# Substitutions in a minibinder against glycine cleavage system H protein

The target was the glycine cleavage system H protein of *Pycnococcus provasolii*.

Target sequence: MALASACSFLARNSLNGALSFSSVSARSASPAVIGNAFSRAYAKVVDGLKYYEEHEWIKMDGNVATMGITDHAQEALGDIVFVDLPEVGSTIEAKESIGAVESVKAASDIYTPVSGTVLEVNSALADEPGTVNSDAYGNGWMIKLDLTKPAELDSLMDAAAYEKFCESS

Starting minibinder: GPSDESLEEMLERFSKFYLRVKKRNPELAEQALKGFLILPIETLEEWAEYAKRKGDKETYDAVMKLIEEKKAKEAQ

All structures described here, and every gain, loss or lack of change, were computed rather than measured.

## Helix 1 and the target's Glu102–Ala106 segment

The first variant carried R13L. Arg13, in binder helix 1, formed a salt bridge with target Glu102, hydrogen-bonded to the backbone from Ser103 to Ala106, and lay against Ala106. The result was a large predicted loss relative to the starting design, and no reliable binding pose emerged. Leucine has neither a charge nor side-chain hydrogen-bond donors, so it probably could not replace the guanidinium group that tied this stretch of the target to the binder.

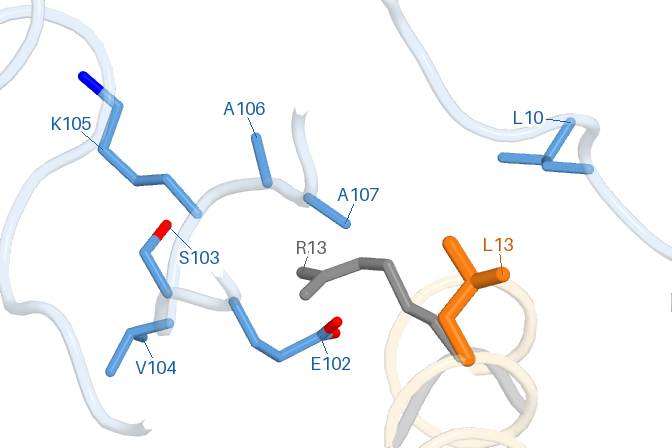
R13L overlaid on the earlier pose near target Glu102 to Ala107, with the old side chain in gray, the new one in orange and target residues in blue. The close-ups each come from a single predicted structure, whose polar contacts are dashed; the text goes by what most predictions agree on, which may be fewer bonds.

E5Q removed a negative charge early in helix 1, where Glu5 only grazed target Lys105. This variant was superior to the starting design by the score and became the current lead. Gln5 made no consistent contact with the target, but the binder shifted and its Ile38 came to rest on target Val81. Any benefit was probably indirect, since the contacts at position 5 did not account for it.

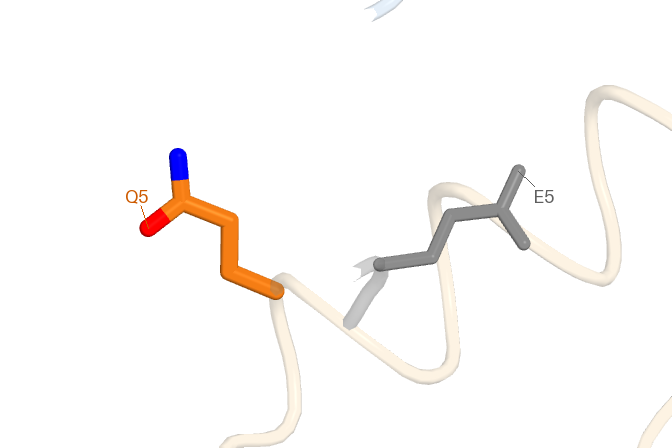
E5Q, with the old binder overlaid on the new pose and no target residue near enough to be drawn.

## Helix 2 and the target's Val81

F36L replaced Phe36 of binder helix 2, which rested on Val81 in a target strand. The variant was far inferior to the current lead by the score and could not be placed on the target with confidence. Leucine kept the position hydrophobic, which suggested that nonpolar character alone was insufficient and that shape mattered here.

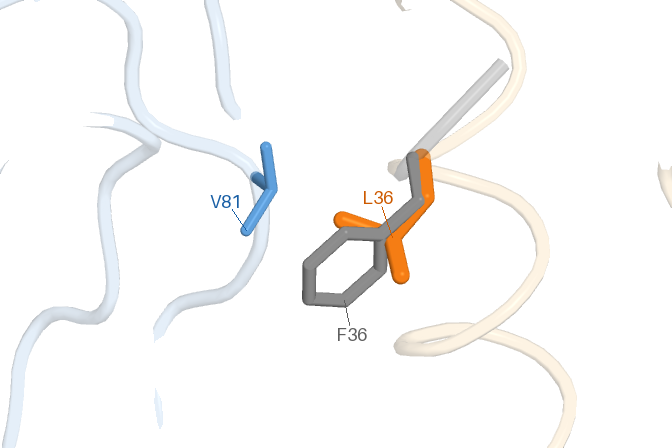
F36L overlaid on the earlier pose beside target Val81.

F36P exchanged the same Val81-contacting phenylalanine for proline. A large predicted gain followed, and the E5Q/F36P design became the current lead. Pro36 sat against target Phe82, and the pose shifted again. Binder Phe14 moved from target Val104 onto Val81 and Phe82, while binder Met10 took up contact with Val104. The binder also gave up the contact between its Leu28 and Phe82, and the hydrogen bond from its Arg13 to the Val104 backbone. Proline's compact ring stacks well on aromatic side chains and restricts the local backbone. Either property, both absent from leucine, may have helped the two helices settle around the target strand.

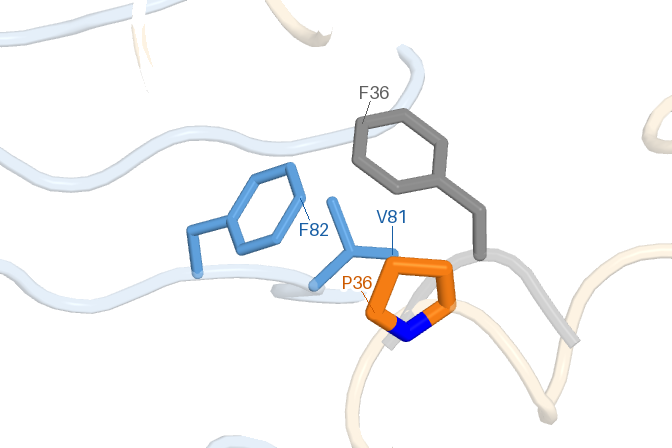
F36P beside target Val81 and Phe82.

## The binder face along the Val81–Asp84 strand

In F17N, asparagine took the place of helix 1 residue Phe17, whose ring spanned target Phe82, Val83, Asp84 and Glu102. By the score, the variant fell far below the current lead, and it had no dependable pose. A short side chain was probably unable to cover a surface that extended across two target strands.

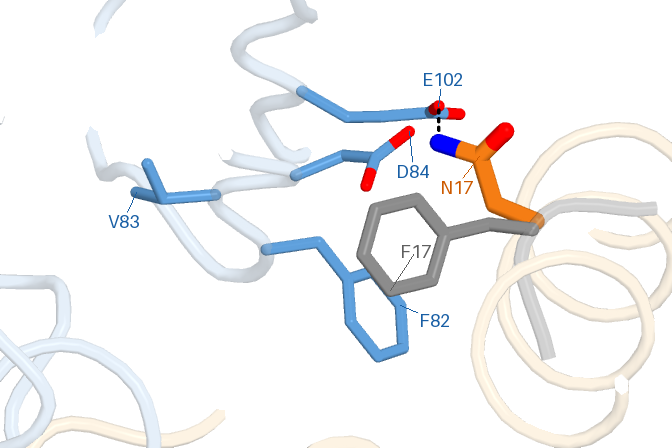
F17N among target Phe82, Val83, Asp84 and Glu102.

R24N altered Arg24, farther along helix 1, which formed salt bridges with target Asp84 and Glu87. The substitution brought a large predicted loss and left the binding mode uncertain. Asparagine can form hydrogen bonds, but it is neutral and much shorter than arginine, so it likely lacked both the charge and the reach to engage this acidic pair.

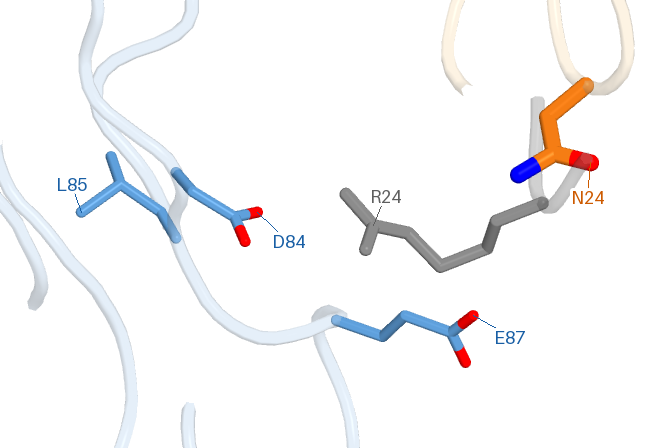
R24N near target Asp84, Leu85 and Glu87.

I38M changed Ile38 of helix 2, which lay against target Val81. This variant proved far inferior by the score, with no well-defined complex. Methionine is also hydrophobic, but it is longer, unbranched and more flexible. The firmer, β-branched shape of isoleucine may have fitted better against the valine.

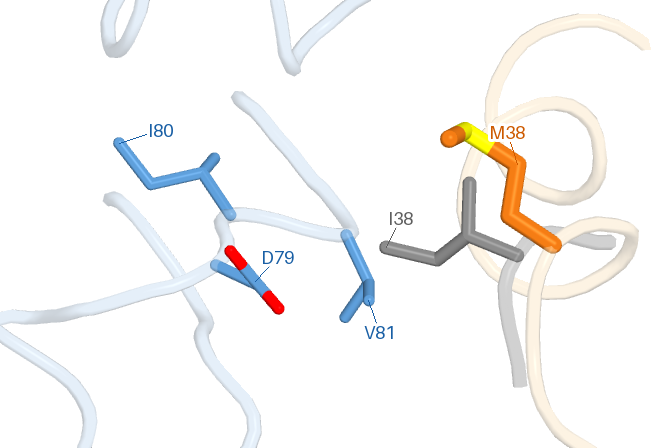
I38M overlaid on the earlier pose near target Asp79, Ile80 and Val81.

V21I added one carbon to helix 1 residue Val21, which made only marginal contact with target Asp84. The predicted effect was essentially neutral, and the current lead was retained. Ile21 did reach far enough to rest on Asp84. Additional hydrocarbon beside a carboxylate offers little chemical complementarity, which may explain why the closer contact brought no advantage.

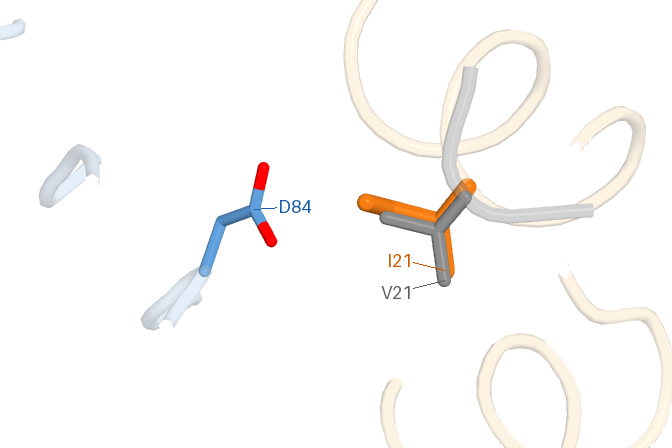
V21I beside target Asp84.

R24A reduced binder Arg24, the partner of target Asp84 and Glu87, to a methyl side chain. The outcome was a large predicted loss, and no trustworthy pose was obtained. Alanine is well suited to a helix, so poor helix propensity was an unlikely cause. Together with R24N, the result pointed to a need for a long, positively charged side chain at this position.

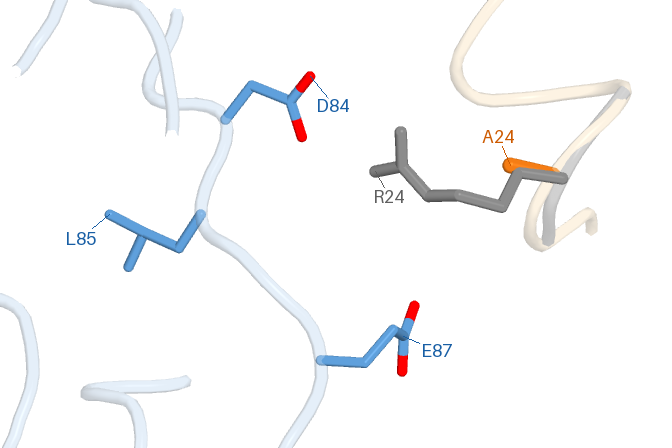
R24A overlaid on the earlier pose near target Asp84, Leu85 and Glu87.

F14Q introduced an amide at helix 1 residue Phe14, which contacted target Val81, Phe82 and Ser103. The current lead was far superior to this variant by the score, and the variant's position on the target was unresolved. Glutamine presumably removed an aromatic surface from the hydrophobic center of the interface and put a polar group where it had few suitable partners.

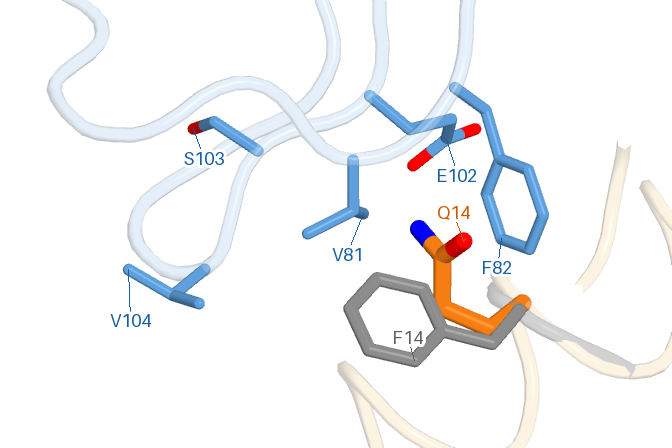
F14Q overlaid on the earlier pose near target Val81, Phe82 and Glu102 to Val104.

F17V placed a small hydrophobic residue at binder position 17, where phenylalanine covered target Phe82 to Asp84 and Glu102. It produced a large predicted loss, with no credible docking arrangement. Because polar asparagine and nonpolar valine fared alike, the important property was probably the size and flat shape of the aromatic ring.

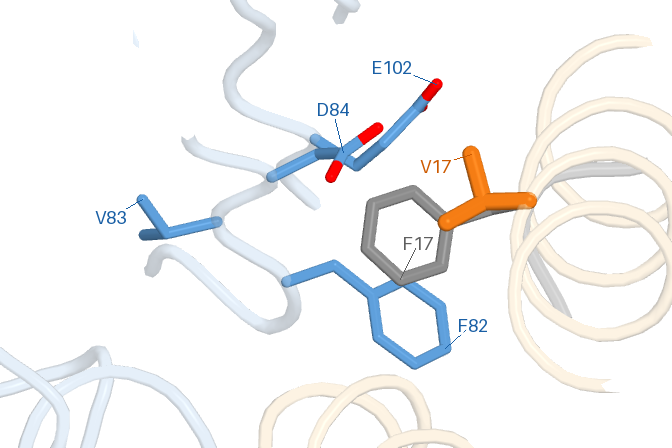
F17V overlaid on the earlier pose among target Phe82, Val83, Asp84 and Glu102.

## The flanks of the interface and beyond

M10F put an aromatic ring at helix 1 residue Met10, which leaned on Val104 in a target loop. The variant was inferior by the score, by a wide margin, and its pose could not be established. Methionine can bend to fit a narrow space, whereas a rigid phenyl ring may have crowded the loop or the neighboring binder Phe14.

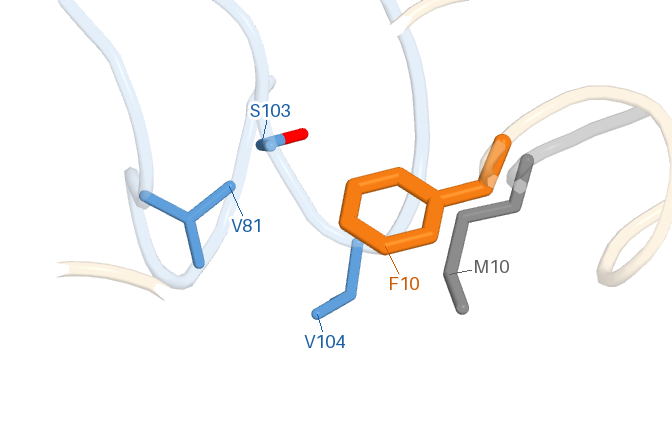
M10F overlaid on the earlier pose near target Val81, Ser103 and Val104.

G35S added a side chain to Gly35 in helix 2, which lightly brushed target Val81, Asp127 and Pro129. A large loss was predicted, and the model gave no reliable placement of the binder. Glycine lets a helix approach another surface closely, and even serine may have been too large for the gap between the target's strand and its adjacent helix.

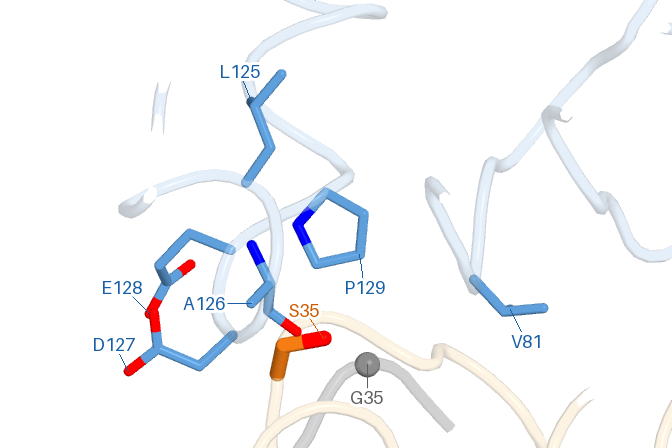
G35S overlaid on the earlier pose near target Val81 and Leu125 to Pro129.

A32H enlarged Ala32, one turn earlier in helix 2, which touched target Phe82. The variant was superior by the score, making E5Q/A32H/F36P the current lead. His32 kept the contact with Phe82 and also reached Ala126 in the target helix, although binder Phe17 no longer lay against target Val83. The imidazole ring probably filled space that alanine had left open, linking the strand and the helix through one side chain.

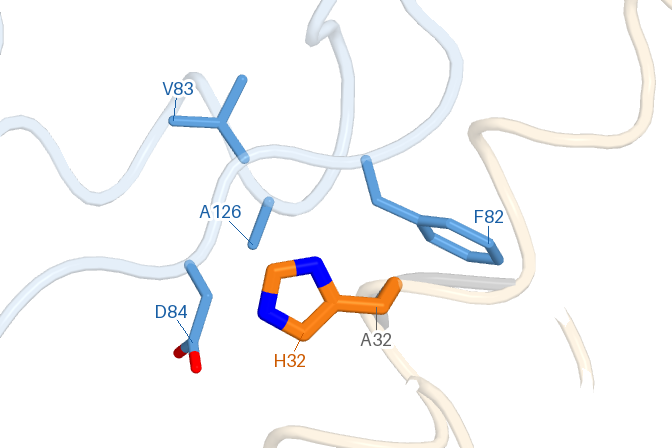
A32H near target Phe82, Val83, Asp84 and Ala126.

Q31K placed a positive charge at the adjacent helix 2 residue, Gln31, which rested on target Ala126. Relative to the current lead, this was a large predicted loss. Lys31 only skimmed target Ala126 and Asp127 and formed no salt bridge with the aspartate. Binder Pro36 also lost a contact it had been making with target Val81. The substitution may therefore have loosened the seating of helix 2 without supplying a charge pair in return.

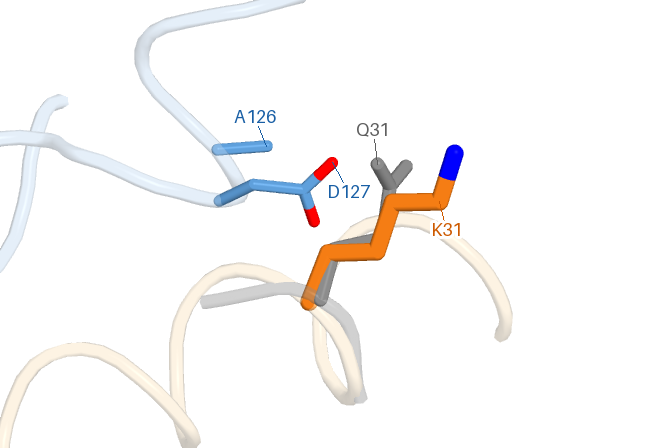
Q31K near target Ala126 and Asp127, with the old binder overlaid on the new pose.

G1S modified the binder's N-terminal glycine, which had no persistent contact with the target. The variant was far inferior by the score and yielded no convincing pose. The contacts offered no explanation. Such a response to a small change outside the interface suggested that the predicted pose was fragile, so the structural reasons proposed for other losses also warranted caution.

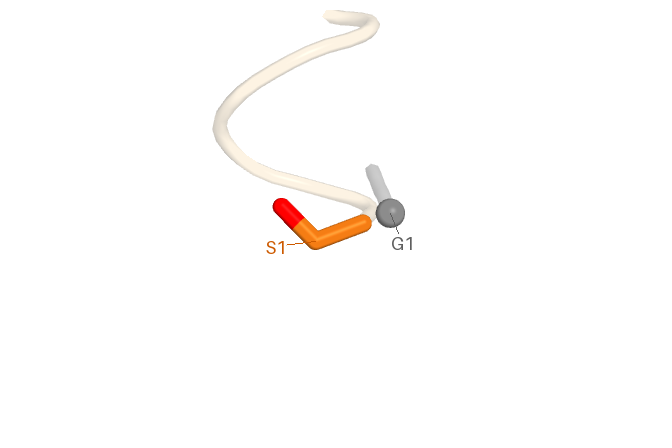
G1S, with no target residue near enough to be drawn.

## The resulting design and the target's preferences

The best design overall carried E5Q/A32H/F36P. It was far superior to the starting minibinder by the score, and its interface was predicted with confidence.

Final sequence: GPSDQSLEEMLERFSKFYLRVKKRNPELAEQHLKGPLILPIETLEEWAEYAKRKGDKETYDAVMKLIEEKKAKEAQ

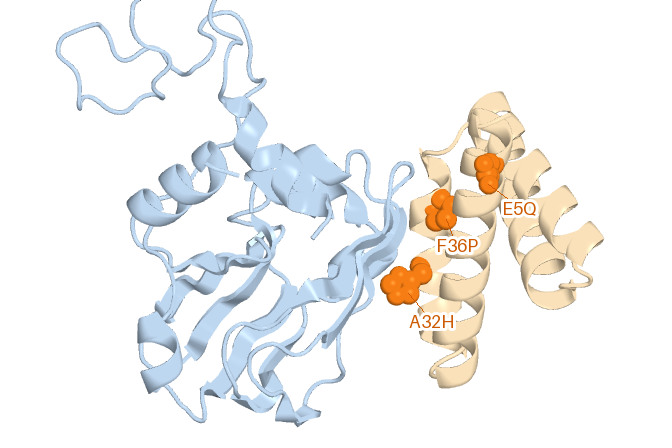
The whole final complex, with the target in pale blue, the binder in pale orange and the side chains that differ from the start as orange spheres.

The predictions favored a binder that enclosed target Val81 and Phe82 in closely fitted, largely nonpolar side chains. From helix 1, this meant aromatic rings at positions 14 and 17, with a flexible methionine at position 10 against target Val104. From helix 2, it meant proline at 36, branched isoleucine at 38 and glycine at 35. Histidine at 32 and glutamine at 31 extended the contact to target Ala126.

Around this center, the predictions favored long, positively charged side chains facing the target's acidic residues. Binder Arg13 engaged Glu102 and the backbone of Ser103, Val104 and Ala106, and binder Arg24 paired with Asp84. Binder Arg20 also paired with Asp84, and binder Lys34 lay against target Asp127, but neither was varied. Position 21 tolerated valine or isoleucine, and glutamine was preferred to glutamate at position 5 without a direct contact to explain it.

The predictions disfavored shorter, neutral replacements for Arg13 or Arg24, smaller or polar replacements for Phe14 or Phe17, added bulk at positions 10 and 35, lysine at 31 and, for no evident reason, serine at 1. They also disfavored the seemingly conservative leucine at 36 and methionine at 38, suggesting that the surface around target Val81 called for a particular shape as well as hydrophobicity.